Tuning a minibinder against a DUF4251 protein

The target is a DUF4251 domain-containing protein from Winogradskyella flava.

Target sequence: MMKHFSVIALLFSLVATSFSGAQTKTTQKEKFETQYNATKTLVKSKSYTYIGEVVFNDEKRELLQAETNYIDINNSDVLSIIQALGQKQPVEVNGSIDNYSVNFDDGKQVIVITFVSNANEFLIEIKPTGKAFLTMNASGLLIKQAGFIKPL

Starting minibinder sequence: SNNYTAAELEYIKKQLQIELKDVQAELKGVLDEHAGEGEYSPEVKKQIINLKVEIDLLKMKIEKTEKQQAALQ

The two are predicted to dock like this:
């Protein structure tokens, strides 16, 4: 059961199908409304996983493996294993979540999640399509990734 | 599981190609909107980099799907 998340995660990332033709503000909002509402509910549950798919800087990209690059958020606890570009070992965080804050911009359909755990700073910005962008500061090591979130 | 059928892989690839076309159009739109402005603001620079990352990721996913299709041949 727990090992079947790969299919769900792939389908979740594909739910944001495009509409053909020119788009207005109203049409774009309708296009992503189902995805945005699902993401909003998931974030509000405080029971979700960020899966990193790519780690990057301004010049380079490296593919990640879902099984080895994630952030599990479970109410007040985080378990995080996050690769930095060019590093041999991941940054591991296992601890309590502090300063948890979420901003829901319903107009732009963007969600921004920020928190701290063991002095590590996390920021996750989720686009209307469900694409999630991580910025993590681990003792001055800045890590940027892109991926998605899914149920824990 | 990773046991996709040939039909499923073709569907996945087509959806990825549609998404790629959409993100490429979004990037073009951002570049056109700011054409002739000289230096981009930090917010626009971030937007452009993130869109380029999305494009690169989609290309990599399409390549992976094509390798999976080839493995079924």
């Amino acid at each position: 059961m727990m090992k079947h998340f790969s299919v769900i995660a792939l389908l979740f990332s594909l739910v944001a199908t495009s509409f053909s033709g020119a788009q207005t503000k109203t049409t774009q909002k309708e296009k992503f409304e189902t995805q945005y509402n699902a993401t909003k509910t998931l974030v509000k549950s405080k029971s979700y996983t960020y899966i990193g798919e790519v780690v990057f800087n301004d010049e380079k990209r490296e593919l990640l493996q879902a099984e080895t690059n994630y952030i599990d958020i479970n109410n007040s606890d985080v378990l995080s294993i996050i690769q930095a570009l060019g590093q041999k070992q991941p940054v591991e965080v296992n601890g309590s979540i502090d300063n948890y804050s979420v901003n829901f911009d319903d107009g732009k359909q963007v969600i921004v999640i920020t928190f701290v755990s063991n002095a590590n700073e996390f920021l996750i910005e989720i686009k209307p399509t469900g694409k999630a962008f991580l910025t993590m500061n681990a003792s001055g090591l800045l890590i940027k990734q892109a991926g998605f979130i899914k149920p824990l | 599981s990773n046991n996709y059928t040939a039909a499923e892989l073709e569907y996945i690839k087509k959806q990825l190609q549609i998404e790629l076309k959409d993100v490429q159009a979004e990037l073009k739109g951002v570049l056109d909107e700011h054409a002739g402005e000289g230096e981009y603001s930090p917010e626009v620079k971030k937007q452009i980099i993130n869109l380029k990352v999305e494009i690169d990721l989609l290309k990599m996913k399409i390549e992976k799907t094509e390798k999976q299709q080839a493995a079924l041949q």

Every structure here is a prediction, and every verdict on binding is computed from those structures rather than measured.

Trial 1 makes the substitution N50->L in the binder's second helix, where the asparagine rests against the target's F133. The variant scores far below the starting design. The prediction cannot settle on a bound position, so there are no new contacts to read. Leucine is normally a good partner for an aromatic ring, which suggests that this spot depends on asparagine's particular shape or polarity.

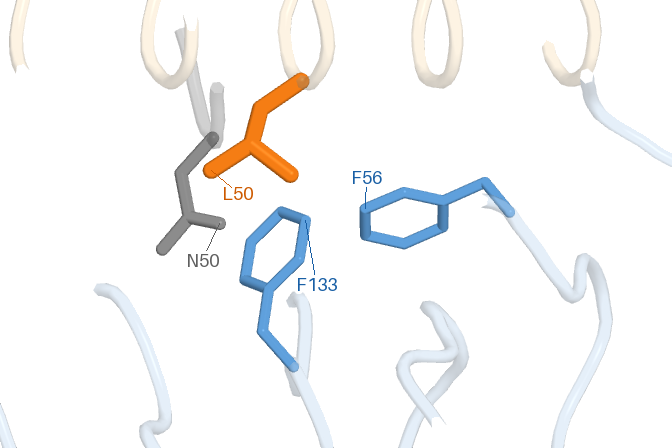
N50->L near target F56 and F133, with the old side chain in gray, the new one in orange and target residues in blue. Throughout, dashed lines are the polar contacts of just the one model drawn; the text counts only contacts that most of the models share.

Trial 2 replaces the same neighbour of target F133 with valine, N50->V. This design is predicted to bind far worse than the start, and it too has no reliable placement. Two hydrophobic side chains of different size fare alike, so the missing amide may be what matters.

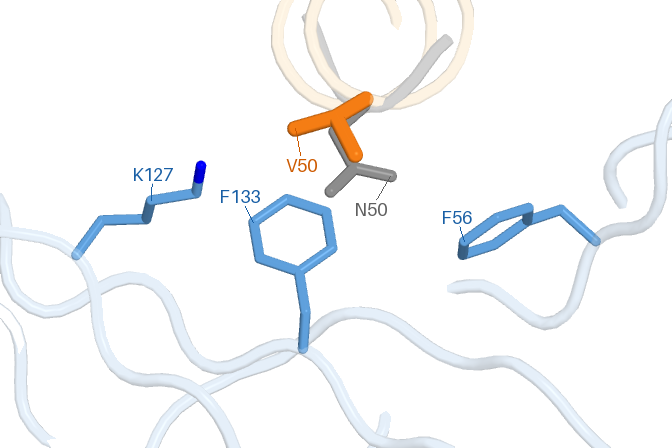
N50->V with target F56, K127 and F133.

In trial 3, E54->S changes a second-helix glutamate that forms a salt bridge with target K127 and lies against target K131 and F133. The modelled interface deteriorates sharply, leaving no trustworthy arrangement of the two chains. Serine is short and uncharged, so it probably supplies neither the charge pairing nor the packing.

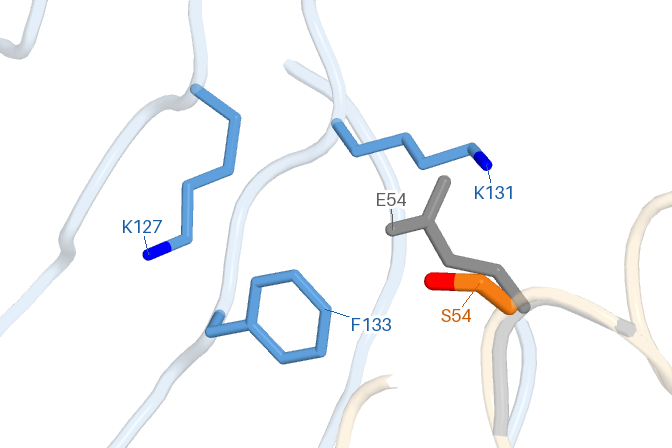
E54->S with target K127, K131 and F133.

Trial 4 moves to the binder's first helix with E19->I, where the glutamate only grazes target S13. The substitution is expected to reduce affinity, and the starting design remains the current lead. Isoleucine finds no lasting partner, although binder D22 gains a salt bridge to target K31. These contacts do not readily explain the decline.

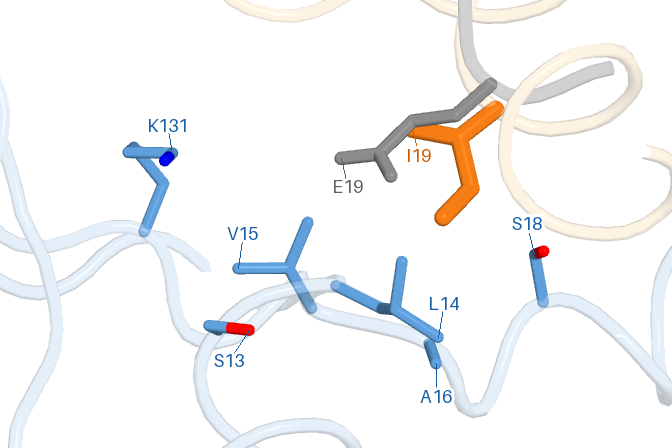
E19->I with target S13, L14, V15, A16, S18 and K131.

Trial 5 tries L58->A, at a second-helix leucine that has no consistent contact with the target. The variant scores above the start and becomes the current lead, so the following trials carry A58. Alanine makes no consistent contact either, but the binder shifts and its M60 now meets target R61. The benefit seems to be indirect: a smaller side chain may let the helices settle differently against the target.

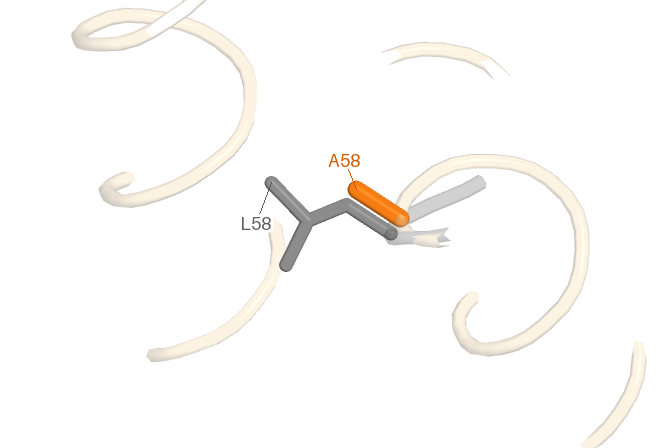
L58->A, with no target residue near enough to be drawn.

Trial 6 makes E54->M, replacing the binder glutamate that pairs with target K127 and touches K131 and F133. This is predicted to be very harmful. Methionine keeps only the contact with F133. The binder also moves, losing the salt bridge from its E26 to target K127 and the contact from its M60 to target R61. A side chain of similar length is apparently not enough without the negative charge.

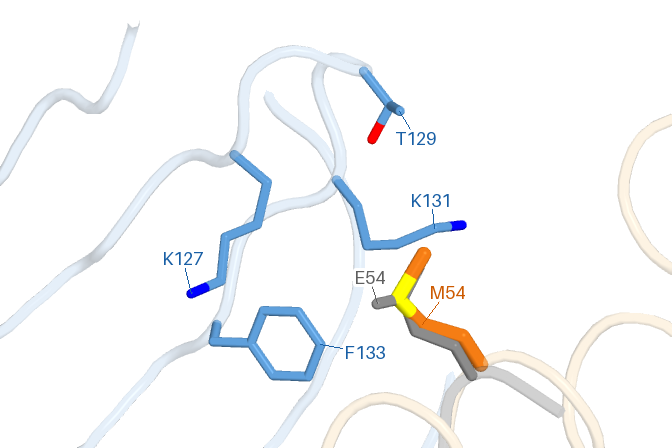
E54->M with target K127, T129, K131 and F133.

In trial 7, L57->D puts an acid in place of a second-helix leucine that sits against the target's strand residues E53 and V54. The result scores far below the current lead. Aspartate forms a salt bridge with target K131, but also lies close to the negative charge of target E53. In the shifted complex, binder E19 loses a salt bridge that it has with K131 in the current lead, and binder M60 leaves target R61. Binder Y11 gains a hydrogen bond to target S18, and binder Q15 touches target L14. Charge repulsion and the loss of leucine's packing probably outweigh these gains.

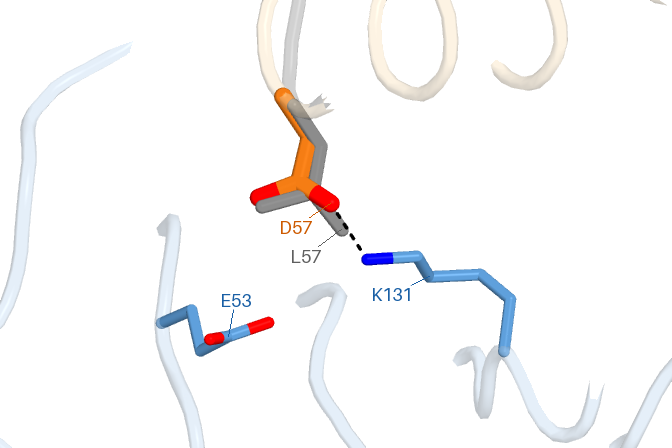
L57->D with target E53 and K131, the old binder laid onto the new pose.

Trial 8 reverses a charge with E54->R, at the binder glutamate that bridges to target K127 and lies along K131 and F133. Predicted binding is far worse, and no dependable complex emerges. A likely reason is that arginine brings a positive charge up to two lysines, turning attraction into repulsion.

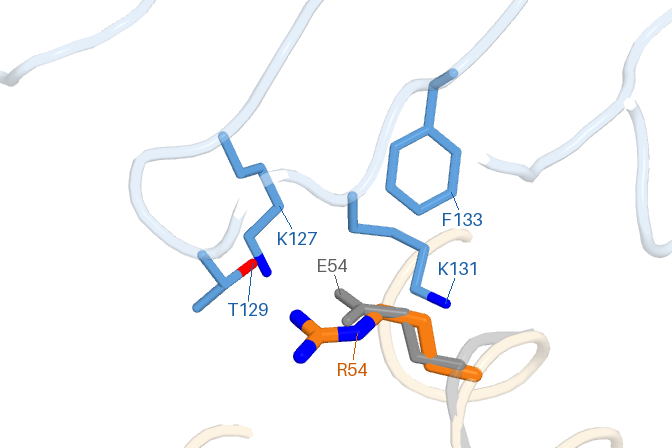
E54->R with target K127, T129, K131 and F133, the variant laid onto the earlier design's pose.

Trial 9 gives the same partner of target K127 an aromatic ring, E54->Y. The modelled interface deteriorates badly. Yet tyrosine is well surrounded, touching target K131, F133 and A146 and making a hydrogen bond to the backbone of G147. As the binder shifts, its M60 reaches target E62, its V53 leaves target R61, and its E26 loses target K127. That lysine is left without either of its acidic partners, and the extra packing does not appear to compensate.

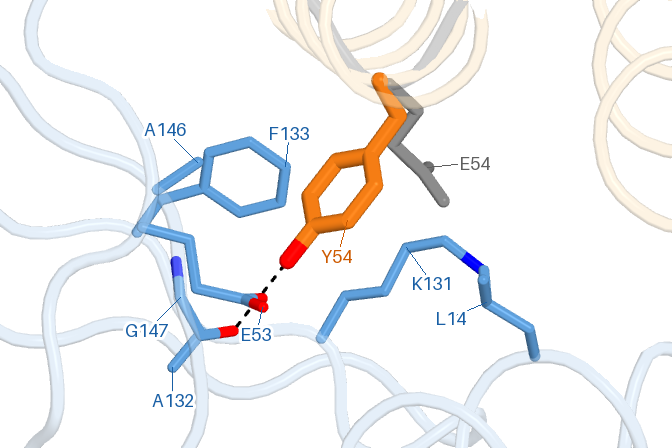
E54->Y with target residues including K131, F133, A146 and G147, the old binder laid onto the new pose.

In trial 10, V53->I adds one carbon to a second-helix valine nestled against target F56 and R61. The variant scores about level with the current lead and is not kept. Isoleucine holds both contacts through a shift in pose and also reaches target F133. There seems to be room for a slightly larger hydrophobic group, but little to gain from it.

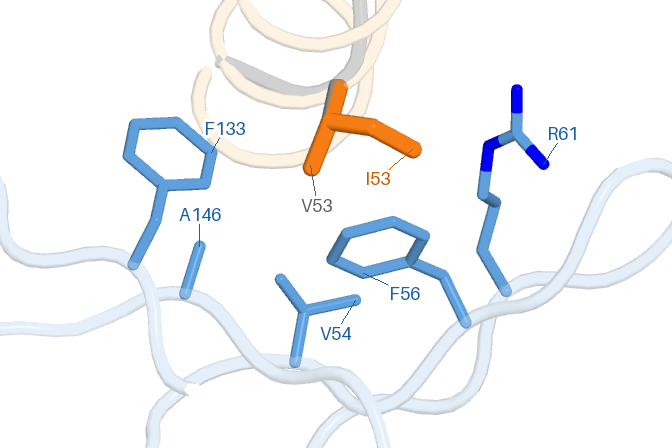
V53->I with target V54, F56, R61, F133 and A146, the old binder laid onto the new pose.

Trial 11 makes K52->H, at a second-helix lysine that just brushes target R61. The substitution is predicted to be harmless, with no real gain, and the current lead stands. Histidine touches R61 just as lightly, consistent with a peripheral position. The binder shifts and its M60 parts from R61, which suggests that this contact is not decisive by itself.

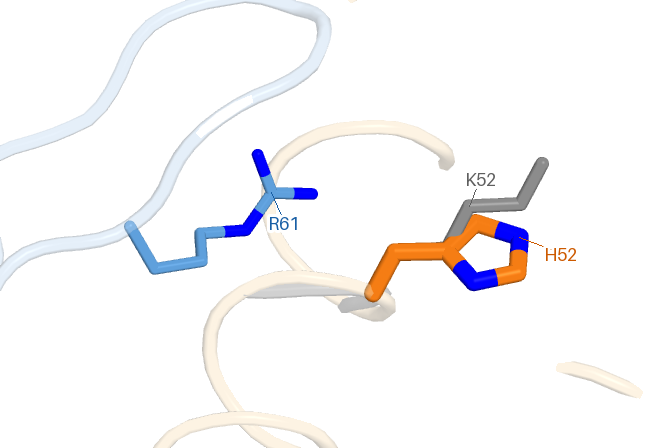
K52->H with target R61, the old binder laid onto the new pose.

Trial 12 tests E26->L, replacing the first-helix glutamate that forms a salt bridge with target K127. This design is predicted to bind worse than the current lead. Leucine makes only a glancing contact with target Q28. The binder moves, its V53 and M60 both leave target R61, and its E54 loses K127 as well. The two glutamates may work together, each helping to hold the binder where the other can reach the lysine.

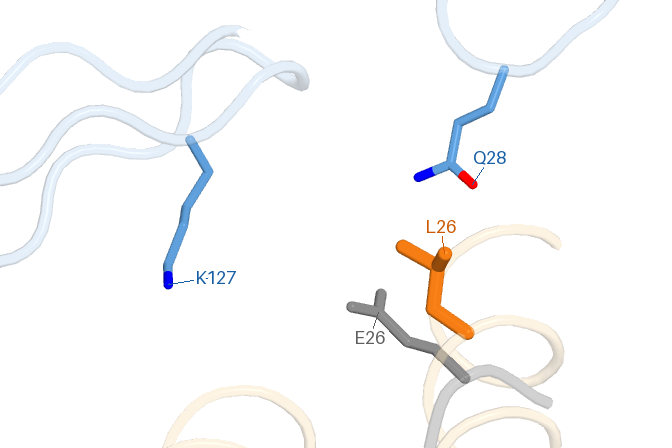
E26->L with target Q28 and K127.

In trial 13, E54->F places phenylalanine where the binder's glutamate meets target K127, K131 and F133. A large drop in affinity is expected. The ring lies against target K131, F133 and A146, and the rearrangement resembles the one with tyrosine: binder M60 gains target E62, binder V53 loses target R61, and binder E26 loses K127. Small, flexible, basic and aromatic replacements all lack glutamate's negative charge, which is the simplest explanation for their shared result.

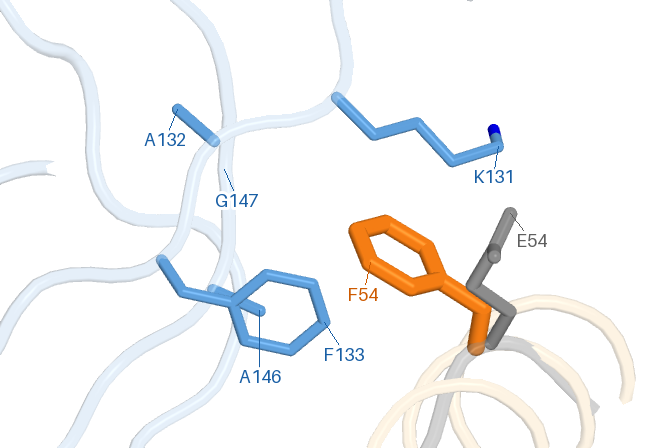
E54->F with target K131, A132, F133, A146 and G147, the old binder laid onto the new pose.

Trial 14 makes Q68->M near the end of the binder's second helix, where glutamine has no regular partner on the target. The modelled interface is about as good as before, and the substitution is not carried forward. Methionine finds no partner either, which probably explains the indifference. The pose shifts, and binder M60 again gives up target R61 at no evident cost.

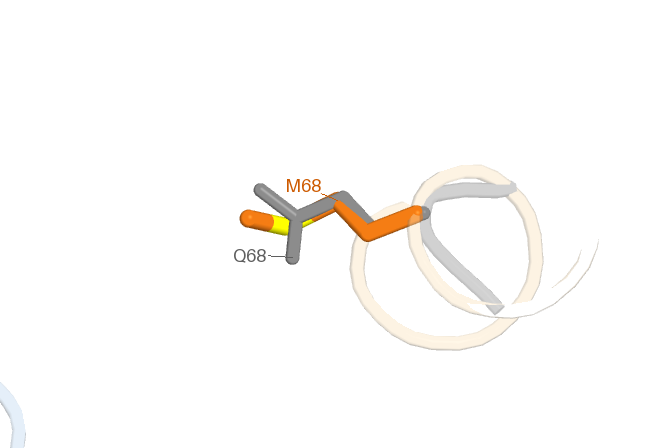
Q68->M, the old binder laid onto the new pose, with no target residue near enough to be drawn.

Trial 15 tries K61->Q, at a second-helix lysine that forms a salt bridge with target E53 while sitting near the like charge of target K131. The variant scores far below the current lead. Glutamine only skims target T129 and K131, and the changes spread along the interface. The binder's E26, K46 and N50 lose target K127, E125 and F133, respectively. Its K46 now touches target D58, its I49 touches target E59, and its K52 comes close to the positive charge of target R61. The bridge to E53 probably helps keep the whole helix aligned, a role worth more than any relief from repulsion by K131.

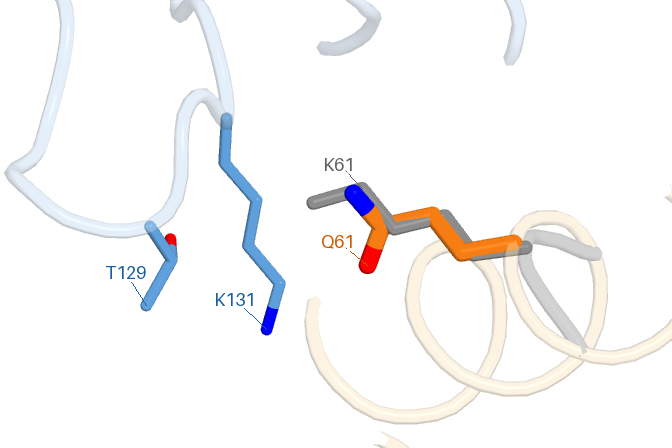
K61->Q with target T129 and K131, the old binder laid onto the new pose.

In trial 16, I49->D puts an acid in place of a second-helix isoleucine that leans on target F56. The modelled interface improves, and the variant becomes the current lead. Aspartate itself has no persistent contact with the target. The binder shifts, so that its M60 gains target E62 while its V53 leaves target R61. Removing the bulky isoleucine may let the helix sit more comfortably, but the contacts do not establish the cause.

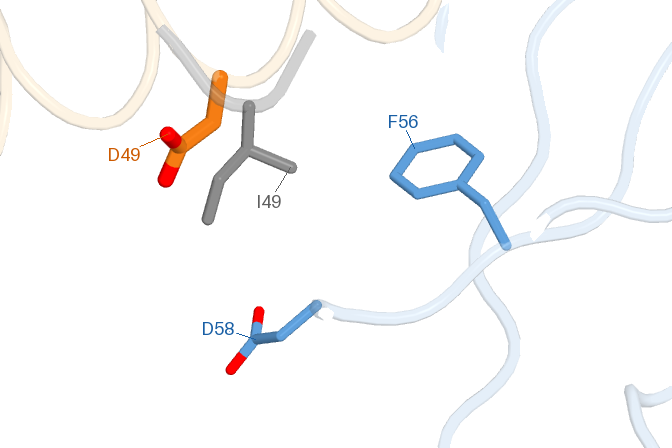
I49->D with target F56 and D58.

The best design overall carries L58->A and I49->D. It scores far above the start, and its interface is predicted with confidence.

Final sequence: SNNYTAAELEYIKKQLQIELKDVQAELKGVLDEHAGEGEYSPEVKKQIDNLKVEIDLAKMKIEKTEKQQAALQ

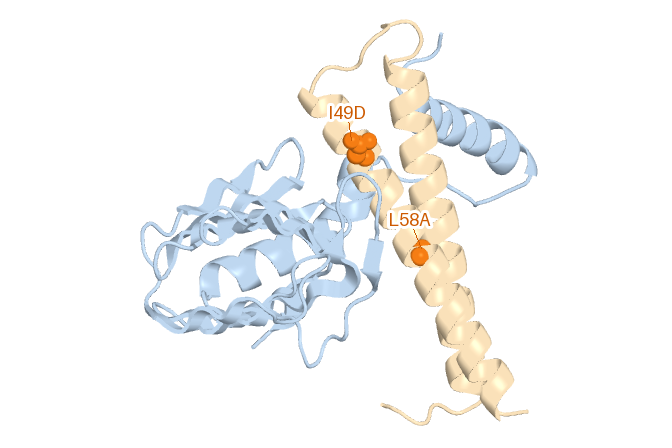
The whole final complex, with the target in pale blue, the binder in pale orange and the side chains from I49->D and L58->A as orange spheres.

The predictions favor a binder that matches the charges on this target's strands. Binder E54 and E26 both pair with target K127, and every replacement tried at position 54 is predicted to be very harmful. Binder K61 supplies the positive partner for target E53 and appears similarly important. Further salt bridges join binder E19, K46 and D56 to target K131, E125 and R61, respectively. Glutamate is preferred to isoleucine at 19, while positions 46 and 56 are untested.

Between these charges, the modelled interface relies on a stripe of packing along the second helix. It has asparagine at 50 against target F133, valine or isoleucine at 53 against target F56, and leucine at 57 against target E53 and V54. The untested methionine at 60 lies across target R61, E62 and L63. Beside this stripe, the predictions favor alanine at 58 and aspartate at 49, although neither holds a contact with the target. Binder positions 52 and 68 each tolerate the one substitution tried.

The predictions argue against trading the binder's E26, N50 or E54 for hydrophobic side chains, even when a larger ring touches new parts of the target. They also disfavor neutralizing binder K61, placing an acid at 57 beside target E53, or placing a positive charge at 54 beside target K127 and K131.